# Shaping a nanobody around a phenylalanine on a nuclease domain

A phenylalanine sits among the glutamates of a helix in our target, the Phage-Barnase-EndoU-ColicinE5/D-RelE like nuclease 2 domain-containing protein, offering a greasy ring in acidic surroundings. The structures here are computed, so every effect on binding is a prediction rather than a measurement.

Target sequence: MDVVKSKNDVSIRLTEERWFHVTEEHSEMAGYYFEVLETVEEPDAIYEGKAGECIAIREIEDGKNIVVVYRELSKEDGFVITAFLTKRKKQFERRRKIWKQ

Starting nanobody: EVQLLESGGGEVQPGGSLRLSCAASGFTFSSYPMSWYRQAPGKQREWVSIILRLGSTFYAESVKGRFTISRDNAKNTLYLQMSSLRAEDTAVYYCARKRPGAFLGDPGESGHYWGQGTLVTVKP

Predicted complex (target, then binder):
């Protein structure tokens, strides 16, 4: 299990169980473990999800974006819910932006 | 072109310490996660540690609490401080620049840029 700080200075856990879930549902993520951690730590933007989760987005190559969905449970703890790659980040831009670099 | 040059290997007694260095050139060092790998005789290369661009560090379980990765972006240099060394730490240690999407355990060189390695021998 590894931990990084969010932009709100919250410790966000990437657990072995969540990583298994990510790679099971999004097999393209298998080599992107540390890029998930970097996206939480250093996103291009963060959007709010429908249930109050955080949607961090970072461009890693031309047109290829990593999306990391995480939740802050308190000021001191949170966890990664899921992650995936997309070329269509516009789907998130209608959501409330809660952080921008 | 990308160049990575390891140094600092040598012989130590069990329980001893060494500091490895990796001089980097040919790229903007501060813009990349950097990592250490090692290859023991007769074994596949294995991941040891990574340091991200903002300085967050992660370690293989076998070295947690004994090894410390660090970087000096002004000197384009990656370090591995090794302590409490054991016989099973005997290996050639490699500096690597990780490519996005490359597996940590991938011995293929298309996934990373590699140095030539430095030998660490922990005497029995």
């Amino acid at each position: 299990m590894d931990v990084v700080k969010s932009k709100n200075d919250v410790s966000i856990r990437l657990t072995e169980e969540r990583w298994f879930h990510v790679t099971e549902e999004h097999s393209e993520m298998a080599g992107y473990y540390f890029e998930v951690l970097e996206t939480v730590e250093e996103p291009d933007a963060i959007y709010e999800g429908k249930a109050g989760e955080c949607i961090a987005i970072r461009e890693i190559e031309d047109g290829k974006n990593i999306v990391v969905v995480y939740r802050e449970l308190s000021k001191e703890d949170g966890f990664v819910i899921t992650a995936f790659l997309t070329k269509r980040k516009k789907q998130f831009e209608r959501r409330r932006k809660i952080w921008k670099q | 072109e990308v160049q990575l040059l390891e140094s600092g290997g040598g012989e130590v007694q069990p329980g001893g310490s060494l500091r490895l260095s990796c001089a980097a050139s040919g790229f903007t060092f501060s813009s990349y996660p950097m990592s250490w790998y090692r290859q023991a005789p007769g074994k596949q290369r294995e991941w040891v540690s990574i340091i991200l661009r903002l300085g967050s560090t992660f370690y293989a379980e076998s070295v947690k609490g004994r090894f410390t990765i660090s970087r000096d972006n002004a000197k384009n240099t990656l370090y591995l401080q090794m302590s409490s060394l054991r016989a099973e730490d005997t290996a050639v240690y490699y500096c690597a620049r990780k490519r996005p999407g490359a597996f940590l355990g991938d011995p293929g060189e298309s996934g990373h840029y590699w140095g030539q390695g430095t030998l660490v021998t922990v005497k029995p």

Numbering runs sequentially along each chain, not by an antibody scheme. That ring is target Phe34, initially surrounded by binder Trp47, Ile50, Leu52, Phe58 and Leu104. Each design modifies the baseline, meaning the best design so far.

## Leu52 to Phe

What happens when binder Leu52, in CDR2, becomes Phe? Computed binding goes up, and this design becomes the baseline.

Leucine rests against target Phe34 and Glu38. The larger ring keeps both and also reaches Leu37, probably filling the space beside the helix better. Binder Arg53 loses its salt bridge to target Glu38 but settles against Glu42.

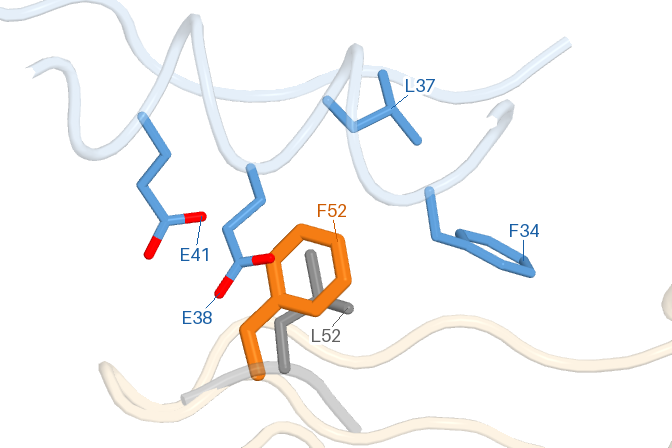
Leu52 to Phe, with the old side chain gray, the new one orange, and target Phe34, Leu37, Glu38 and Glu41 blue. Each close-up shows one of several predicted models, with close polar atoms joined by dashes; the description keeps to bonds found in a majority of the models.

## Gly101 to Ala

How much does a methyl group matter when Gly101 in CDR3 becomes Ala? It is predicted to diminish binding sharply.

Glycine only grazes target Gly31, Tyr32 and Glu35, and the alanine design cannot be placed reliably. The loop may need glycine's small size or backbone freedom.

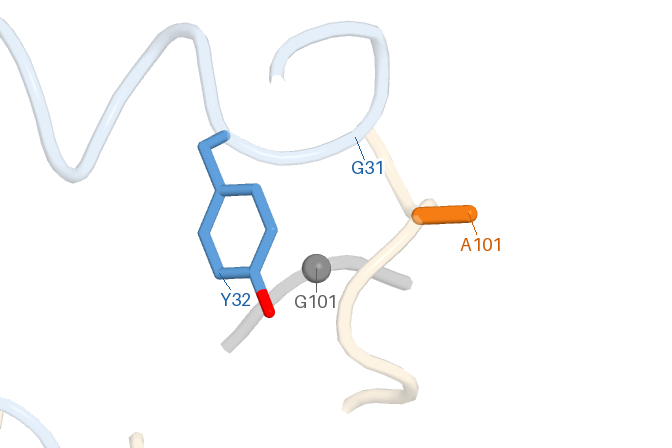
Gly101 to Ala, beside target Gly31 and Tyr32.

## Arg99 to His and Pro100 to Val

What about changing the preceding CDR3 residues, Arg99 to His and Pro100 to Val? This design is predicted to bind more weakly.

Position 99 hardly meets target Glu35 either way. Valine keeps proline's contact with Glu35 and adds target Ile60. Binder Gly101 gains a backbone hydrogen bond to Glu35, while binder Phe103 leaves target Gly31. These contacts do not explain the decline, though losing proline's rigidity might.

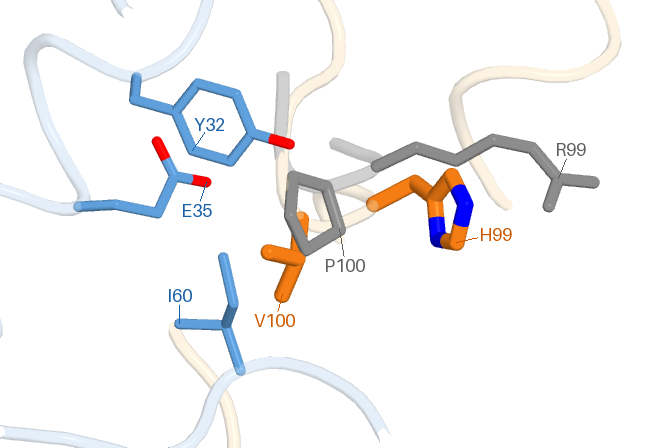
Arg99 to His and Pro100 to Val, with target Tyr32, Glu35 and Ile60.

## Ile50 to Val

Does trimming Ile50 to Val in CDR2 make a difference? Computed binding goes down steeply.

Both side chains touch target Phe34, so the contacts give no clear reason. Perhaps valine, one carbon smaller, fits the ring less snugly.

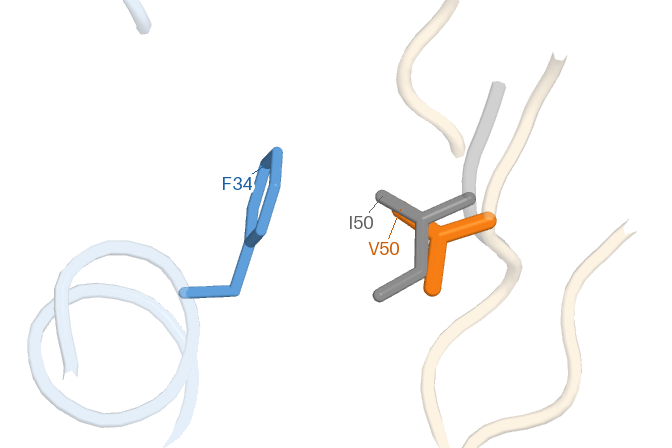
Ile50 to Val, next to target Phe34.

## Ser56 to Tyr and Leu104 to Trp

How do larger aromatics fare, with Ser56 to Tyr in CDR2 and Leu104 to Trp in CDR3? The pair is predicted to be very harmful.

In the baseline, serine hydrogen-bonds to target Glu41 and leucine leans on target Phe34. The new design has no dependable pose. Crowding is plausible, but either change could be responsible.

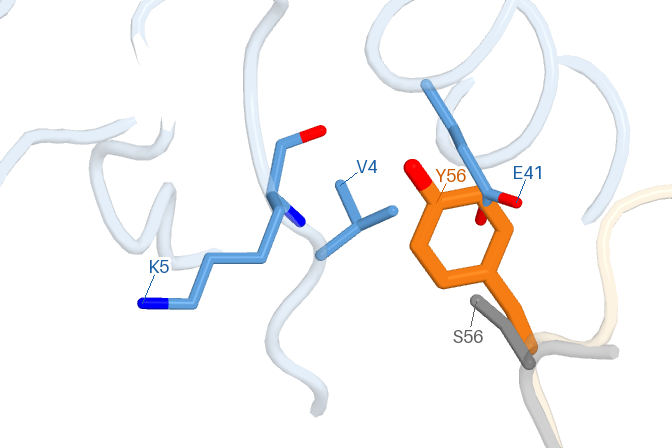
Ser56 to Tyr, laid onto the baseline's pose near target Val4, Lys5 and Glu41.

## Leu54 to His

What follows from changing Leu54 to His in CDR2? The nanobody is predicted to bind far more weakly.

Leucine lies along target Glu41 and Glu42, whereas histidine leaves the binder's placement uncertain. Glutamates have nonpolar stems beneath their charged tips, which may suit leucine better than a polar ring.

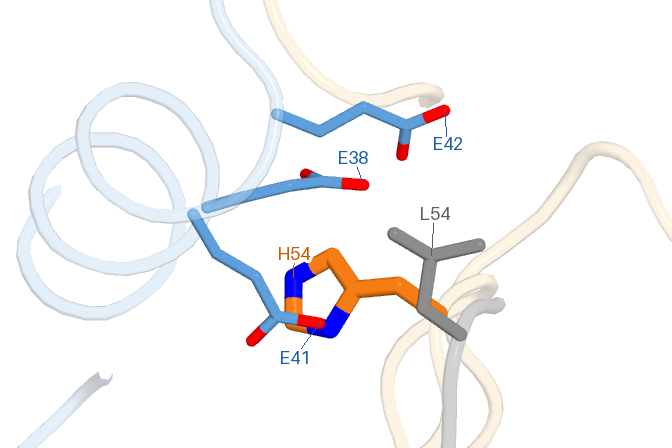
Leu54 to His, overlaid on the baseline's pose beside target Glu38, Glu41 and Glu42.

## Phe58 to Tyr

And if CDR2 gains a hydroxyl through Phe58 to Tyr? Computed binding goes down a long way.

Phenylalanine nestles against target Asp2, Phe34 and Leu37, but no convincing arrangement emerges with tyrosine. Its hydroxyl may lack room or a hydrogen-bond partner there.

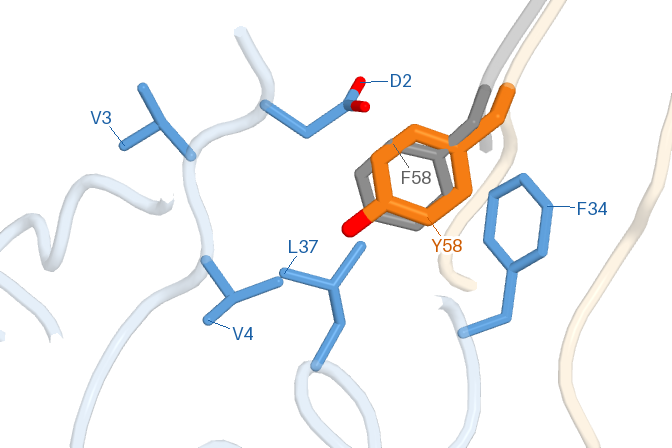
Phe58 to Tyr, among target Asp2, Val3, Val4, Phe34 and Leu37.

## Ser56 to Arg

What does a positive charge do in CDR2, through Ser56 to Arg? It is predicted to diminish binding greatly.

The baseline has serine's hydrogen bond to target Glu41, while this design has no trustworthy pose. Arginine could in principle pair with glutamate, but it may simply be too long here.

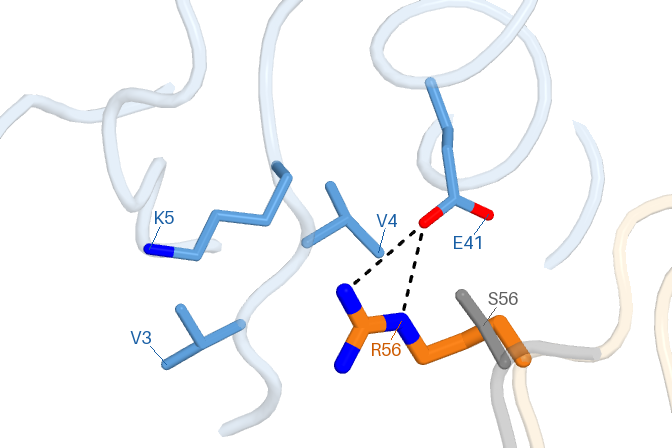
Ser56 to Arg, with target Val3, Val4, Lys5 and Glu41.

## Ser56 to His

How does the more compact change of Ser56 to His compare with the baseline? It too is predicted to be very harmful.

The complex is too uncertain to show what replaces serine's bond to target Glu41. Together with the arginine design, this suggests limited space at position 56.

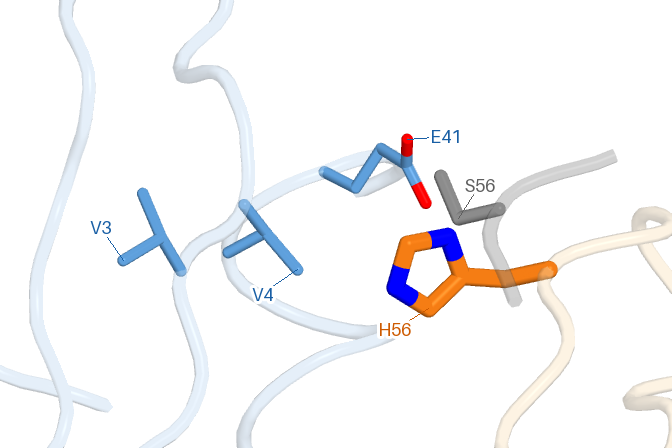
Ser56 to His, near target Val3, Val4 and Glu41.

## Pro33 to Lys and Phe103 to Arg

What comes of pairing Pro33 to Lys in CDR1 with Phe103 to Arg in CDR3? Together they are predicted to boost binding, and both join Phe52 in the baseline.

Proline only brushes target Glu38, whereas lysine forms salt bridges with Glu35 and Glu38. Arginine keeps phenylalanine's contacts with target Ala30 and Gly31. The new bridges are an appealing explanation, although this design does not separate the changes.

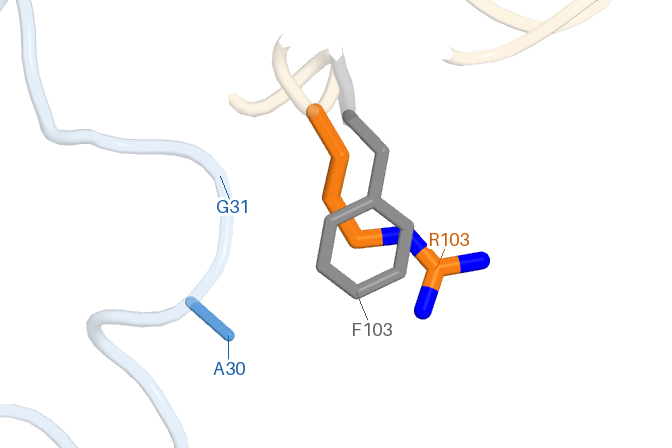
Phe103 to Arg, beside target Ala30 and Gly31.

## Gly108 to Asn and Gly111 to Ser

What is the effect of Gly108 to Asn and Gly111 to Ser, further along CDR3? The design is predicted to bind more tightly and becomes the baseline.

Neither position has a lasting contact with the target, before or after, and binder Arg103 loses its contact with target Gly31. The interface therefore does not explain the gain. Replacing flexible glycines might steady the loop.

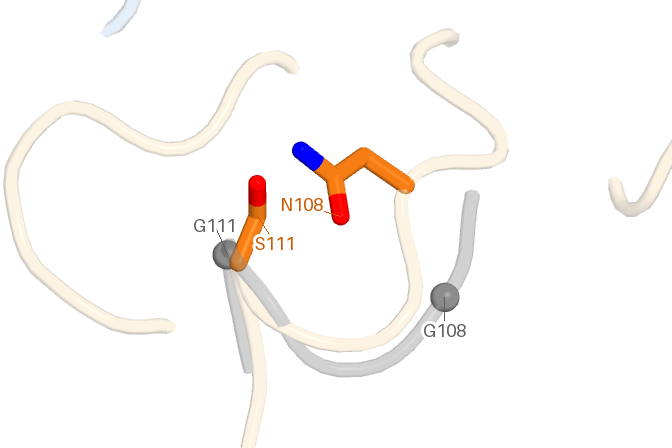
Gly108 to Asn and Gly111 to Ser, with the old binder laid onto the new pose and no target residue close enough to draw.

## Lys33 to Pro and Ser56 to Thr

Where does returning Lys33 to Pro, while changing Ser56 to Thr, leave the binder? Computed binding goes down markedly.

Threonine preserves the hydrogen bond to target Glu41, but proline gives up the salt bridges to Glu35 and Glu38. Binder Pro100 also parts from target Tyr32 and Glu35, and binder Gly101 loses the backbone hydrogen bond that the baseline now makes with target Gly31. Losing lysine seems the likelier cause, though threonine may contribute.

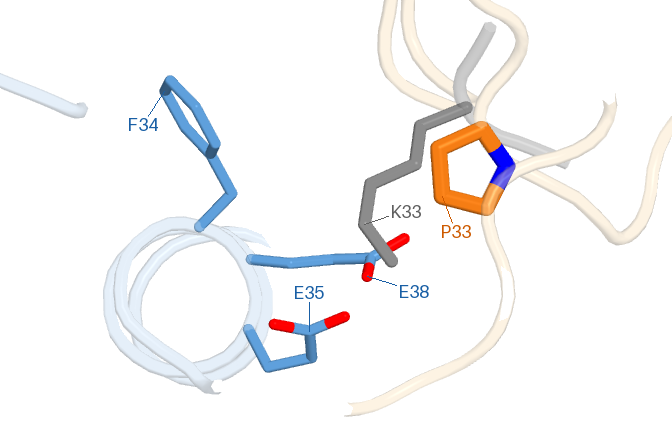
Lys33 to Pro, with target Phe34, Glu35 and Glu38.

## Lys33 to Ala and Phe52 to Leu

How does the binder respond to Lys33 to Ala together with Phe52 to Leu? It is predicted to bind much more weakly.

Alanine cannot bridge to target Glu35 and Glu38, and leucine falls short of Leu37. Binder Gly101 again loses its bond to target Gly31. Binder Arg53 gains a backbone hydrogen bond to Glu38 but approaches the like-charged target Arg58. Both changes may carry a cost.

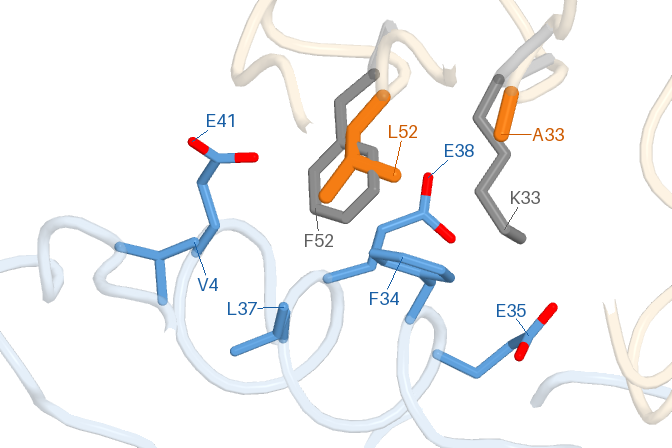
Lys33 to Ala and Phe52 to Leu, near target Phe34, Glu35, Leu37 and Glu38.

## Phe52 to Leu

What does Phe52 to Leu do alone? It is predicted to diminish binding substantially.

Leucine merely skims target Phe34, Leu37 and Glu38, where the ring sits closely. Binder Lys33 no longer lies against Glu38, and binder Arg53 again nears target Arg58. The ring may both fill space and position its neighbours.

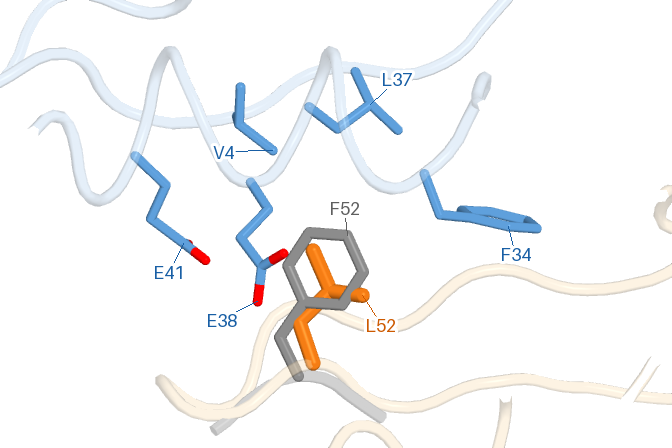
Phe52 to Leu, with target Val4, Phe34, Leu37, Glu38 and Glu41.

## Lys98 to Gly

What if CDR3 sheds a side chain through Lys98 to Gly? The change is predicted to be strongly harmful.

Lysine forms a salt bridge with target Glu35 and a hydrogen bond to the backbone of target Gly31. Glycine keeps neither, the pose shifts, and binder Pro100 and Gly101 lose their hold on the target. Lysine apparently anchors this loop.

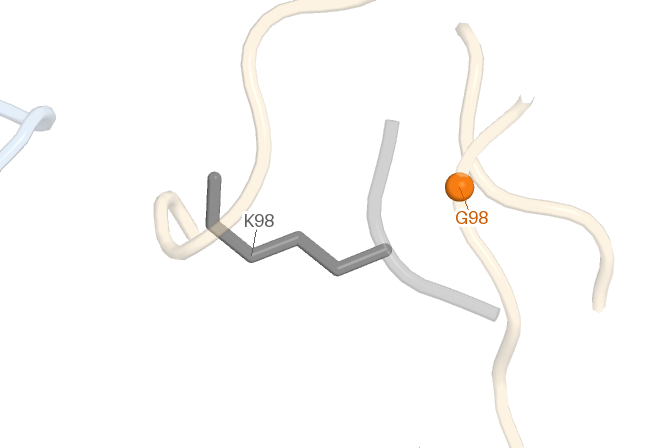
Lys98 to Gly, with the old binder overlaid on the new pose and no target residue near enough to show.

## Phe52 to Leu and Leu104 to Val

How does Phe52 to Leu fare alongside Leu104 to Val? Computed binding goes down, so the baseline stays.

Both binder positions still touch target Phe34, but Leu52 loses target Leu37 and Glu38. Binder Lys33 picks up Phe34, while binder Pro100 leaves target Tyr32 and Glu35. The drop is milder than with Leu52 alone, so valine may partly compensate in this combination.

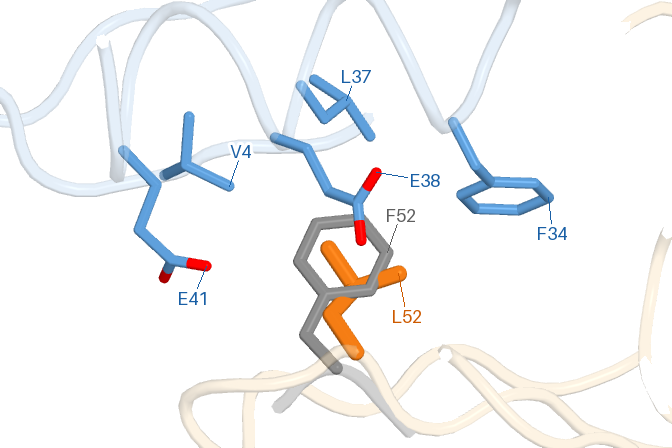
Phe52 to Leu, beside target Val4, Phe34, Leu37, Glu38 and Glu41.

## What this target wants from a binder

The best design carries Pro33 to Lys, Leu52 to Phe, Phe103 to Arg, Gly108 to Asn and Gly111 to Ser. It is predicted to bind far more tightly than the starting nanobody, through a confidently modelled interface.

Final sequence: EVQLLESGGGEVQPGGSLRLSCAASGFTFSSYKMSWYRQAPGKQREWVSIIFRLGSTFYAESVKGRFTISRDNAKNTLYLQMSSLRAEDTAVYYCARKRPGARLGDPNESSHYWGQGTLVTVKP

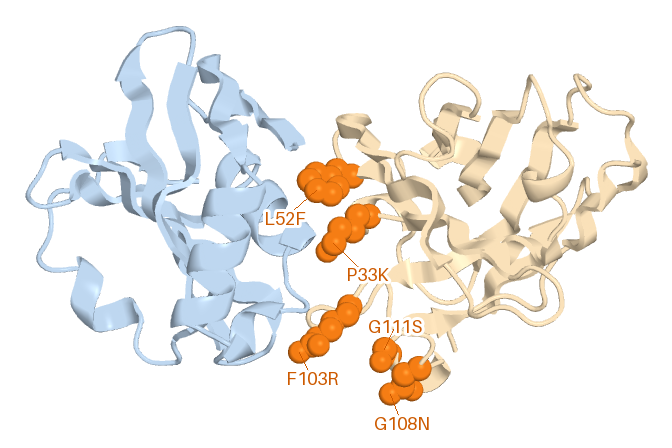
The final complex, with the target pale blue, the binder pale orange and side chains that differ from the start as orange spheres.

The predictions favor a close hydrophobic fit around target Phe34, supplied by binder Trp47, Ile50, Phe52, Phe58 and Leu104, with both phenylalanines also reaching target Leu37. Beside this core, they favor well-placed positive charges: binder Lys33 facing target Glu35 and Glu38, Lys98 facing Glu35, and Arg53 facing Glu42. Trp47 and Arg53 are never varied, so their roles rest on contacts alone.

Near target Glu41, the models prefer the binder's small, polar Ser56 and nonpolar Leu54. In CDR3, they favor keeping Gly101 and the Arg99–Pro100 pair, with Asn108 and Ser111 together away from the interface. They argue against shrinking binder positions 50 or 52, putting histidine at 54 or a hydroxyl at 58, adding bulk at 56 or 101, and removing either interface lysine.